The target was dUTP diphosphatase from Spiroplasma: MLKPEILHFLAQQQRRLDDFIYKKKNIKFDSTISNKKIIAFFVELGEFINEEKSFKFWSQKPSSERSVLLEEYIDGIHFIVSIGNEVGYNFLEYPAATFNKNLSIEIIYFNIIQSLASYILDKTVFNYQNLLRDFLTISQAFDFTEEEIIGAYNKKNKINFNRQEENY

The starting design was a 75-residue minibinder: DDDDDDDDDEEMMAFMAAAIEAAMERVKNSGMSKKKKKKQLALLGELLAILAGSSDTEEVMEQLEEFLEQVEKNN

Structure prediction before any mutation:
Amino acid sequence: MLKPEILHFLAQQQRRLDDFIYKKKNIKFDSTISNKKIIAFFVELGEFINEEKSFKFWSQKPSSERSVLLEEYIDGIHFIVSIGNEVGYNFLEYPAATFNKNLSIEIIYFNIIQSLASYILDKTVFNYQNLLRDFLTISQAFDFTEEEIIGAYNKKNKINFNRQEENY
Amino acid sequence: DDDDDDDDDEEMMAFMAAAIEAAMERVKNSGMSKKKKKKQLALLGELLAILAGSSDTEEVMEQLEEFLEQVEKNN
Repeated sequence: MLKPEILHFLAQQQRRLDDFIYKKKNIKFDSTISNKKIIAFFVELGEFINEEKSFKFWSQKPSSERSVLLEEYIDGIHFIVSIGNEVGYNFLEYPAATFNKNLSIEIIYFNIIQSLASYILDKTVFNYQNLLRDFLTISQAFDFTEEEIIGAYNKKNKINFNRQEENY
Repeated sequence: DDDDDDDDDEEMMAFMAAAIEAAMERVKNSGMSKKKKKKQLALLGELLAILAGSSDTEEVMEQLEEFLEQVEKNN
């Protein structure tokens, strides 16, 4: 389970990347960028579901390797943290004690979709917090450790900075 | 790094459509107010229609952007 201090750390790193991108590409933040982040999060959720394969009852392929699942999860983390920064969420106030349930992965996905719908309809800090909680439940279901998440996040963040430098 | 397979994009969209459909059923059976159910089912139904209406990922992304802009204007 991710501690508020770790979420805060990720949010600070994400803000640095986002600010770098906005400045380098001369992008002014608006609702169009906000909607693109929501869509990107939705897509990354779909990619995780596709790699995890619980809904592929017609396929005999096993779930993808842990490293592949972690990579898709980190892509989702980048976007949900970026959304949280945008809405002004204080990650240090993330309530660590409210959501330690043994849910099936399918129910976890349904909860994320429902809380995403609530956030799209009403973009409040409260609805964001519910979406964040539901998405972070994936880390408990797969026992992704804080060390794994930080390591994968830092690796991906470095790649993202390098890609921006290559465009100039 | 997993975006080269057109069959995988179609499968991902089929998975998301199935997950949304199941989420809609859970909303119908929830203790949520009638007004909240109506709003959530309308939004989820549109997401489902967009995913099911095209196998072209670029077209789906454009329709999602247009839909979210519409939702924002109606707030």

The site was largely helical. Binder helix 1 ran from the target's F55, K56 and W58 loop, past F42 and G46, to F110 and I113. Helix 2 lay against target residues A117 to L121, and helix 3 against S31 to V43. All structures and changes in binding described here were predictions, never measurements. Mutations are always in the binder, and each step was built on and compared with the best design so far.

## Step 1: Helices 1 and 3

M16->L, L68->D and E69->Q together ranked far lower, and the variant could not be placed reliably on the target. M16 had rested on the target's F42, L45 and G46, and L68 on N35, I38, I39 and I120, while E69 was peripheral. Burying a charged aspartate among isoleucines was probably costly, though the mutations were not tested separately.

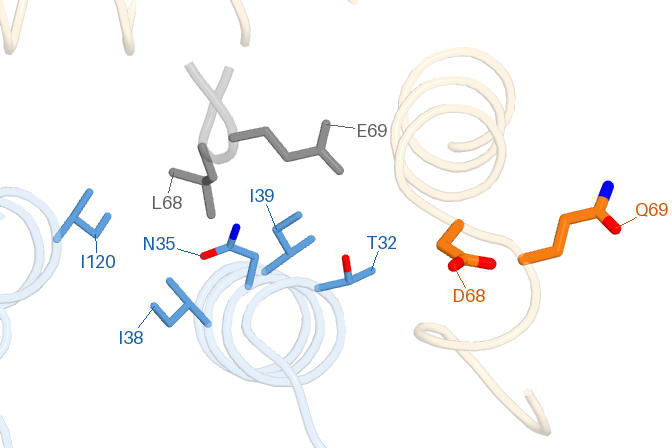
L68->D and E69->Q laid onto the earlier pose near target N35, I38, I39 and I120, with old side chains gray, new ones orange and target residues blue. Throughout, dashed lines are the polar contacts of just the one model drawn; the text counts only contacts that most of the models share.

## Step 2: Along helix 1

With E11->S and I20->A, the design ranked much lower. E11's salt bridge to target K56 gave way to serine packing on F55 and W58. I20 had covered the target's F42 and I113, but alanine only grazed I113. Binder F15 also lost target N50, K56 and W58, so new contacts, including a salt bridge from binder D8 to K56, apparently fell short of compensating.

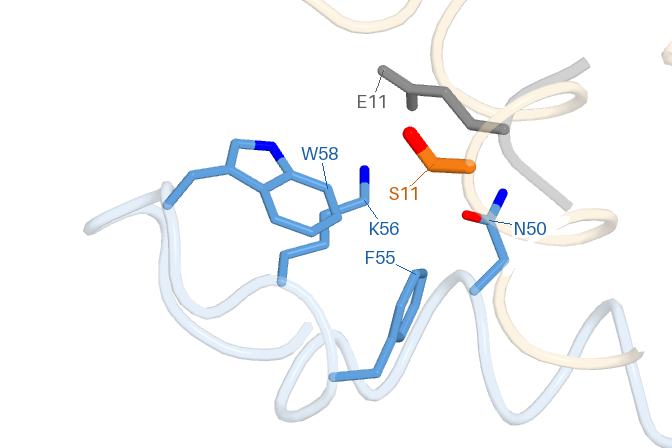
E11->S with target N50, F55, K56 and W58.

## Step 3: Positions 2, 22 and 69

D2->A, A22->V and E69->D sent the design far down the ranking. Position 2 had no lasting target contact either way. V22 touched target F110 less than alanine had, while D69 gained a hydrogen bond to target N35. Branched valine and short aspartate both suit helices poorly, but the contacts did not explain so large a drop.

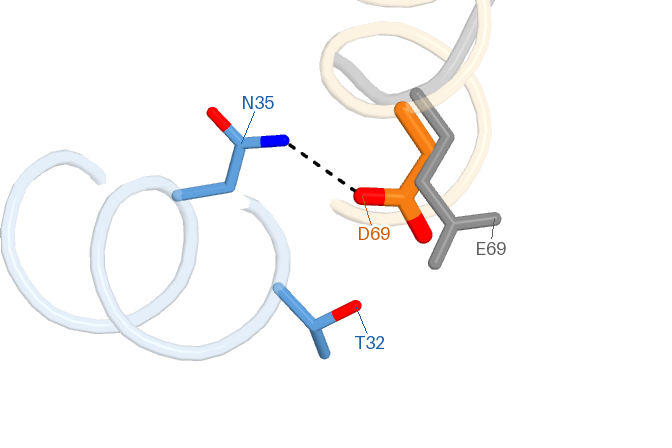
E69->D with target T32 and N35.

## Step 4: Helices 2 and 3

Q40->I with M61->K ranked about level and was not kept. Isoleucine traded Q40's hydrogen bond to target S118 for faint contact with A117, S118 and L121. K61 still packed on target V43, presumably through its hydrocarbon stem, and binder M32 picked up target Q114.

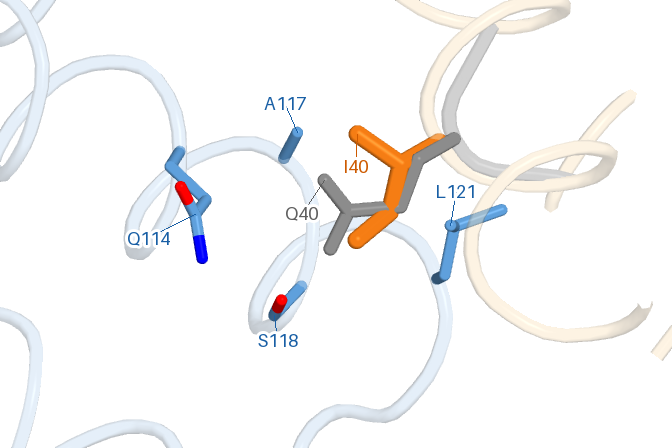
Q40->I with target Q114, A117, S118 and L121.

## Step 5: The end of helix 1

The pair R26->Q and V27->H ranked far lower and yielded no dependable complex. R26 had lain on target F110, and V27 against target Q114. A histidine ring may have been too bulky for the space valine filled.

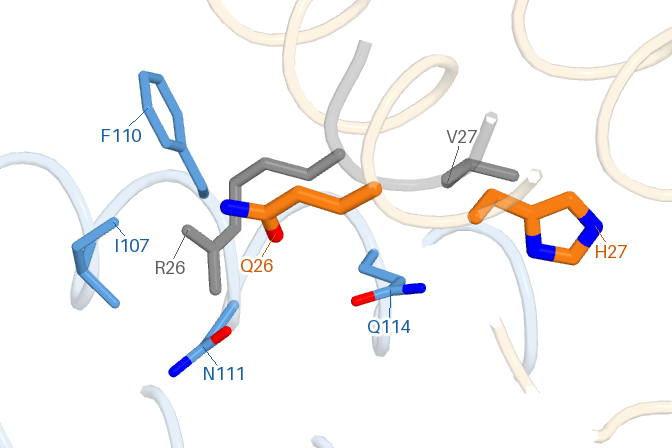
R26->Q and V27->H with target I107, F110, N111 and Q114.

## Step 6: Positions 12 and 39

After M12->T and K39->L, the design ranked lower. M12 had stretched across the target's G46, E47 and N50. The shorter threonine missed N50, and binder F15 lost target I49. Position 39 only brushed target L121 with either residue, so the lost reach at 12 seemed the likelier cause.

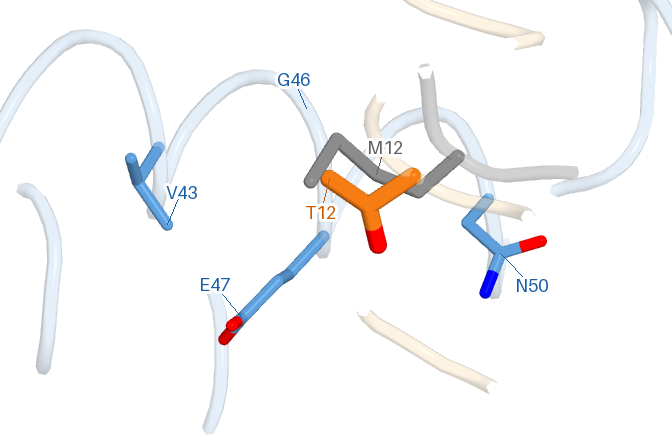
M12->T with target V43, G46, E47 and N50.

## Step 7: All three helices

M16->F, L44->I and V71->I ranked well below the best design so far. F16 kept methionine's partners and added target I49 and I113, I44 moved from target A117 to L121, and I71 stayed marginal. The whole binder shifted, however, and its F15 lost target I49 and N50. The rigid ring may have gained its contacts by displacing a neighbour.

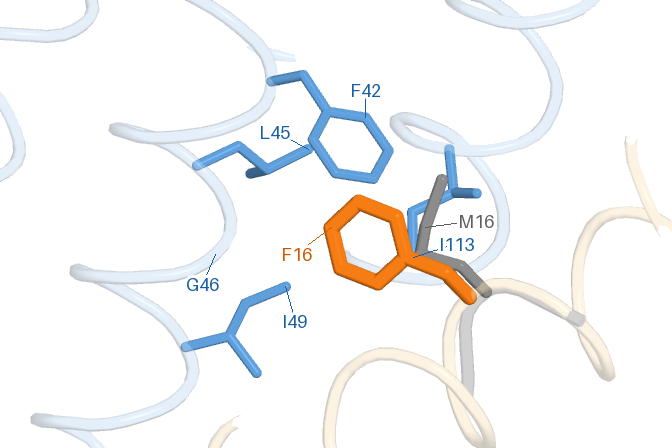
M16->F with target F42, L45, G46, I49 and I113, the old binder laid onto the new pose.

## Step 8: Positions 12, 26 and 68

Combining M12->H, R26->H and L68->Y gave a far lower rank and no trustworthy placement. Rings replaced flexible side chains that had lain on target G46 (M12), F110 (R26) and I38, I39 and I120 (L68). Tyrosine may have overfilled the leucine's hollow, but any of these mutations could have contributed.

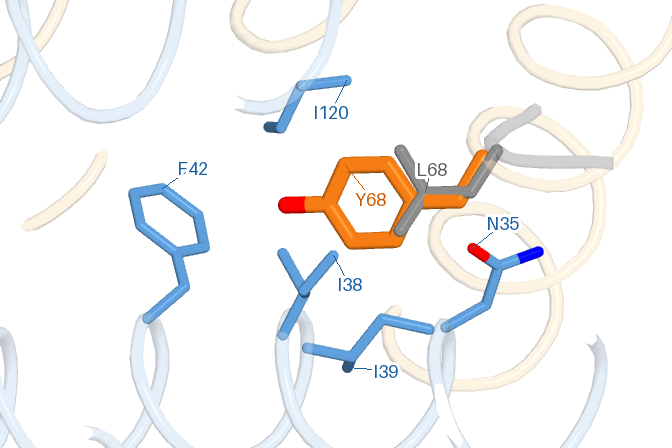
L68->Y with target N35, I38, I39, F42 and I120.

## Step 9: Positions 51 and 65

L51->I and E65->Q ranked far lower. I51 still packed on target F42 and Q65 on target I39, but the neutral amide could not keep E65's salt bridge to target K36. That loss may have mattered, as may isoleucine's different branching, and the contacts could not apportion the drop.

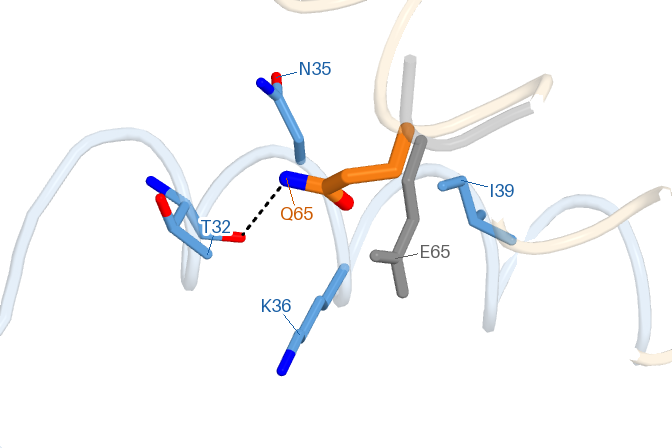
E65->Q with target T32, N35, K36 and I39.

## Step 10: Helices 1 and 2

The variant carrying E11->N, F15->D and L44->R ranked much lower, with its position on the target unresolved. F15 had nestled among the target's I49, N50, F55, K56 and W58, E11 had paired with K56, and L44 had covered A117. Putting charges in place of both hydrophobic side chains plausibly undid that packing.

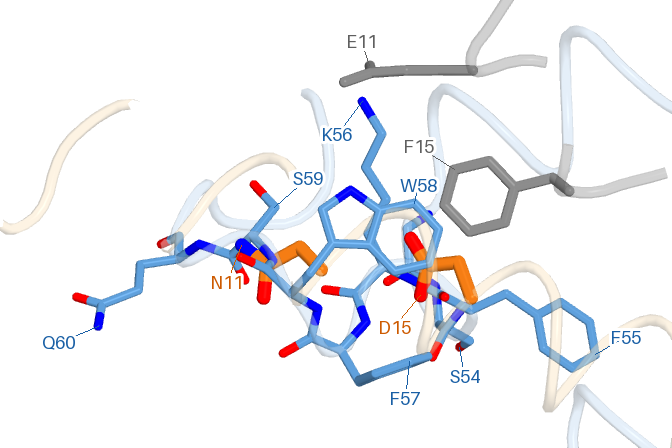
F15->D and E11->N laid onto the earlier pose beside target residues K53 to Q60.

## Step 11: Positions 43 and 71

A steep fall in rank followed L43->A and V71->A. L43 had spanned the target's A117, I120 and L121, whereas alanine reached only L121. Position 71 remained barely in touch with target I120. The binder shifted and its F15 left target N50, K56 and W58, suggesting that packing at one end helped seat the other.

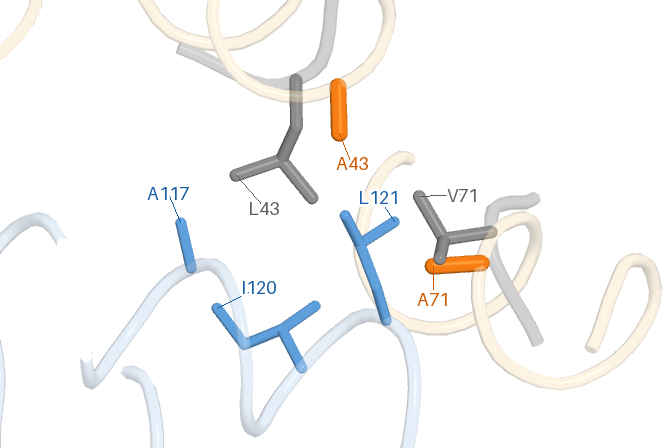
L43->A and V71->A with target A117, I120 and L121.

## Step 12: Positions 26, 43 and 68

R26->V, L43->H and L68->G ranked far lower, and no convincing complex emerged. Besides altering the contact with target F110, they removed both leucines that met target I120. Histidine is polar for that surface, and glycine would be expected to leave a cavity and loosen helix 3.

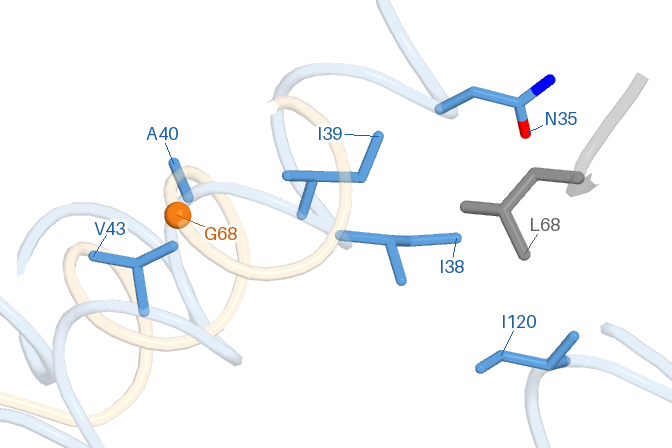
L68->G laid onto the earlier pose near target N35, I38, I39, V43 and I120.

## Step 13: Positions 19 and 65

A19->V with E65->M ranked higher and became the best design so far. A19 had touched only target F55, while valine also reached I49 and F110, apparently filling spare hydrophobic space. M65 gave up the salt bridge but packed along the target's T32, N35, K36 and I39, so a charge there was not essential. Binder Q40 also gained a hydrogen bond to the backbone of target Q114. Neither mutation could be credited alone.

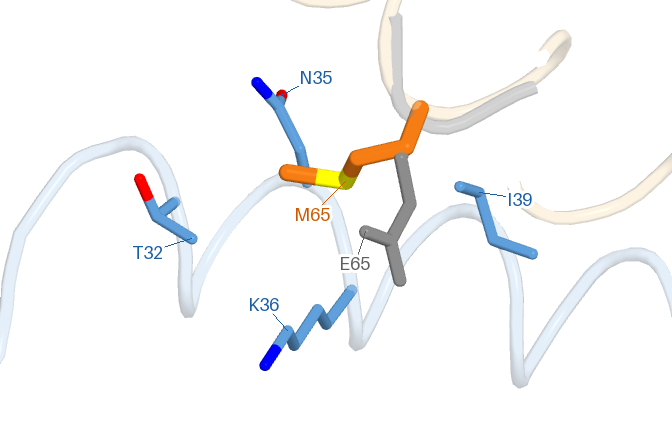
E65->M with target T32, N35, K36 and I39.

## Step 14: Positions 8, 60 and 65

D8->E, V60->L and M65->E ranked higher and were carried forward alongside V19. The restored E65 paired again with target K36. L60 just reached target V43 and binder M61 gained target I39, although Q40 lost its backbone hydrogen bond. Position 8 had no steady contact before or after. The salt bridge may have helped, as may the greater helix preference of glutamate and leucine over aspartate and valine.

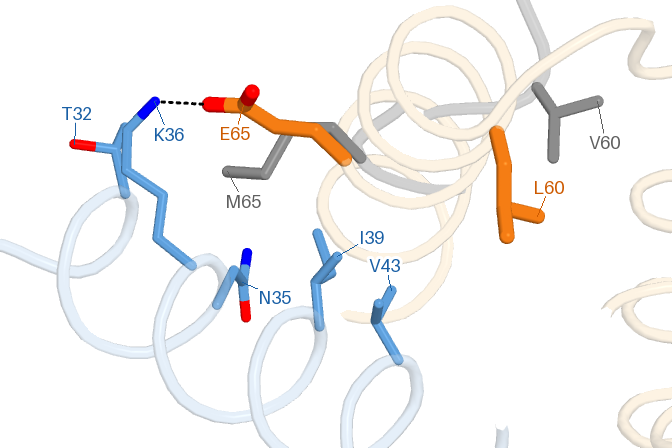
M65->E and V60->L with target T32, N35, K36, I39 and V43.

## Step 15: Positions 23 and 72

With A23->I and E72->M, the design ranked far lower and had no reliable binding position. A23 had sat against target I113, and E72 had hydrogen-bonded to target N35. A branched side chain may not have fitted where a methyl group already touched the target.

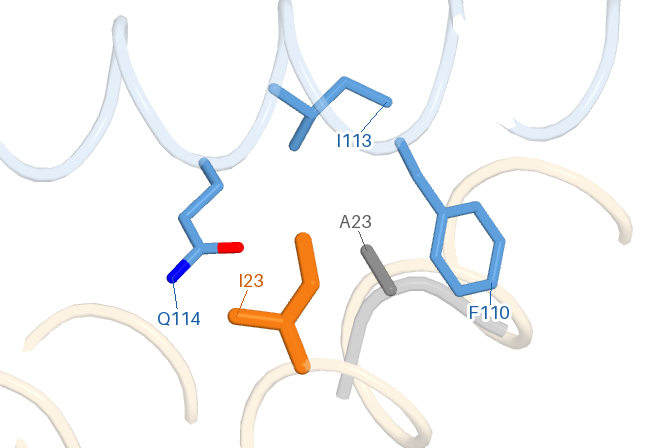
A23->I with target F110, I113 and Q114.

## Step 16: Positions 40 and 72

Q40->M and E72->Y left the rank essentially unchanged and were set aside. Hydrogen bonds to target S118 and N35 gave way to packing, with M40 on A117 and S118 and Y72 on S31. Since E72 proved replaceable here, A23->I became the stronger suspect in step 15.

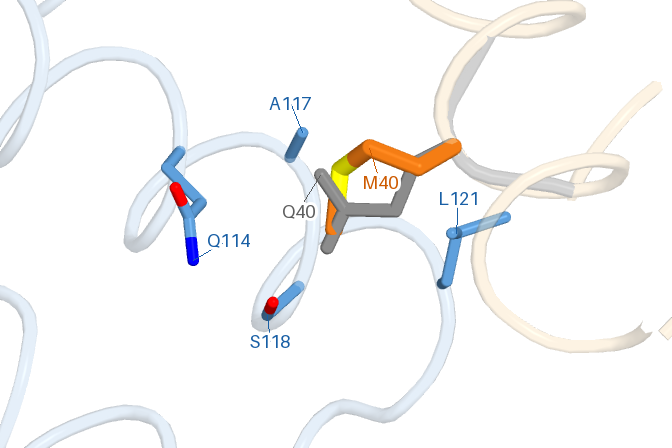
Q40->M with target Q114, A117, S118 and L121.

## Step 17: Positions 22 and 26

A22->G and R26->Q ranked higher and were kept. Both positions had packed on target F110. Glycine now barely met it, while glutamine's amide hydrogen-bonded to target N111 and Q114, plausibly a good match for those polar neighbours. R26->Q had also appeared in step 5, which cast suspicion on V27->H there, although the surrounding sequence differed.

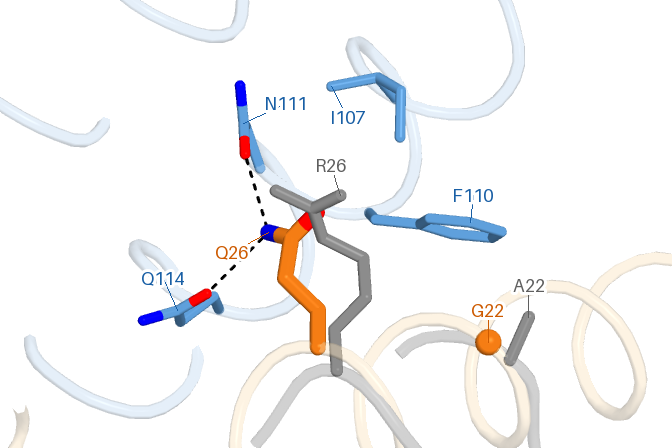
R26->Q and A22->G with target I107, F110, N111 and Q114.

## The final design

Step 17 gave the overall best design: DDDDDDDEDEEMMAFMAAVIEGAMEQVKNSGMSKKKKKKQLALLGELLAILAGSSDTEELMEQLEEFLEQVEKNN

It carried D8->E, A19->V, A22->G, R26->Q and V60->L, ranked far higher than the start, and had a confidently predicted interface.

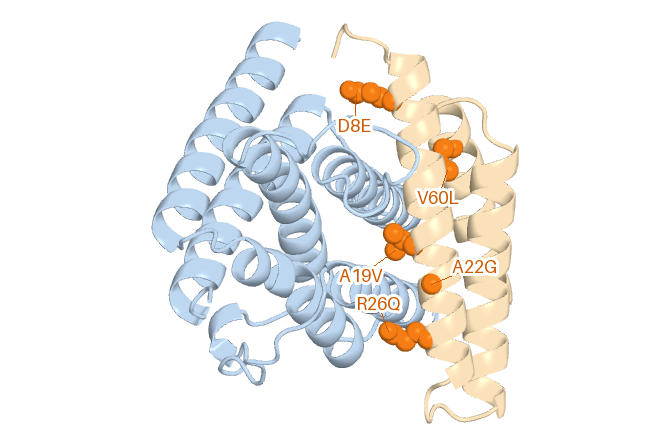
The final complex, with the target pale blue, the binder pale orange and side chains that differ from the start as orange spheres.

## What this target wants

The predictions favored a closely fitted hydrophobic face, though mutations always came in groups, so each preference is an inference. On binder helix 1, that meant aromatic F15 against the target's F55 to W58 loop, flexible M12 and M16 over G46, and I20 on F42 and I113. Valine suited position 19, between target I49, F55 and F110, while 22 and 23 were best kept small and 27 compact. On the other helices, L43 and L68 covered target I120, and L51 and L64 met F42.

Around that face, the favored polar partners were binder E11 for target K56, E65 for K36, and Q26 for N111 and Q114. Methionine was also workable at 65, and positions 40, 61 and 72 tolerated some change.

The predictions argued against charging or shrinking the main hydrophobic side chains, and against added bulk at 16, 23, 27 or 68. Extra contacts did not guarantee a higher rank, particularly when binder F15 lost part of its seat on the target.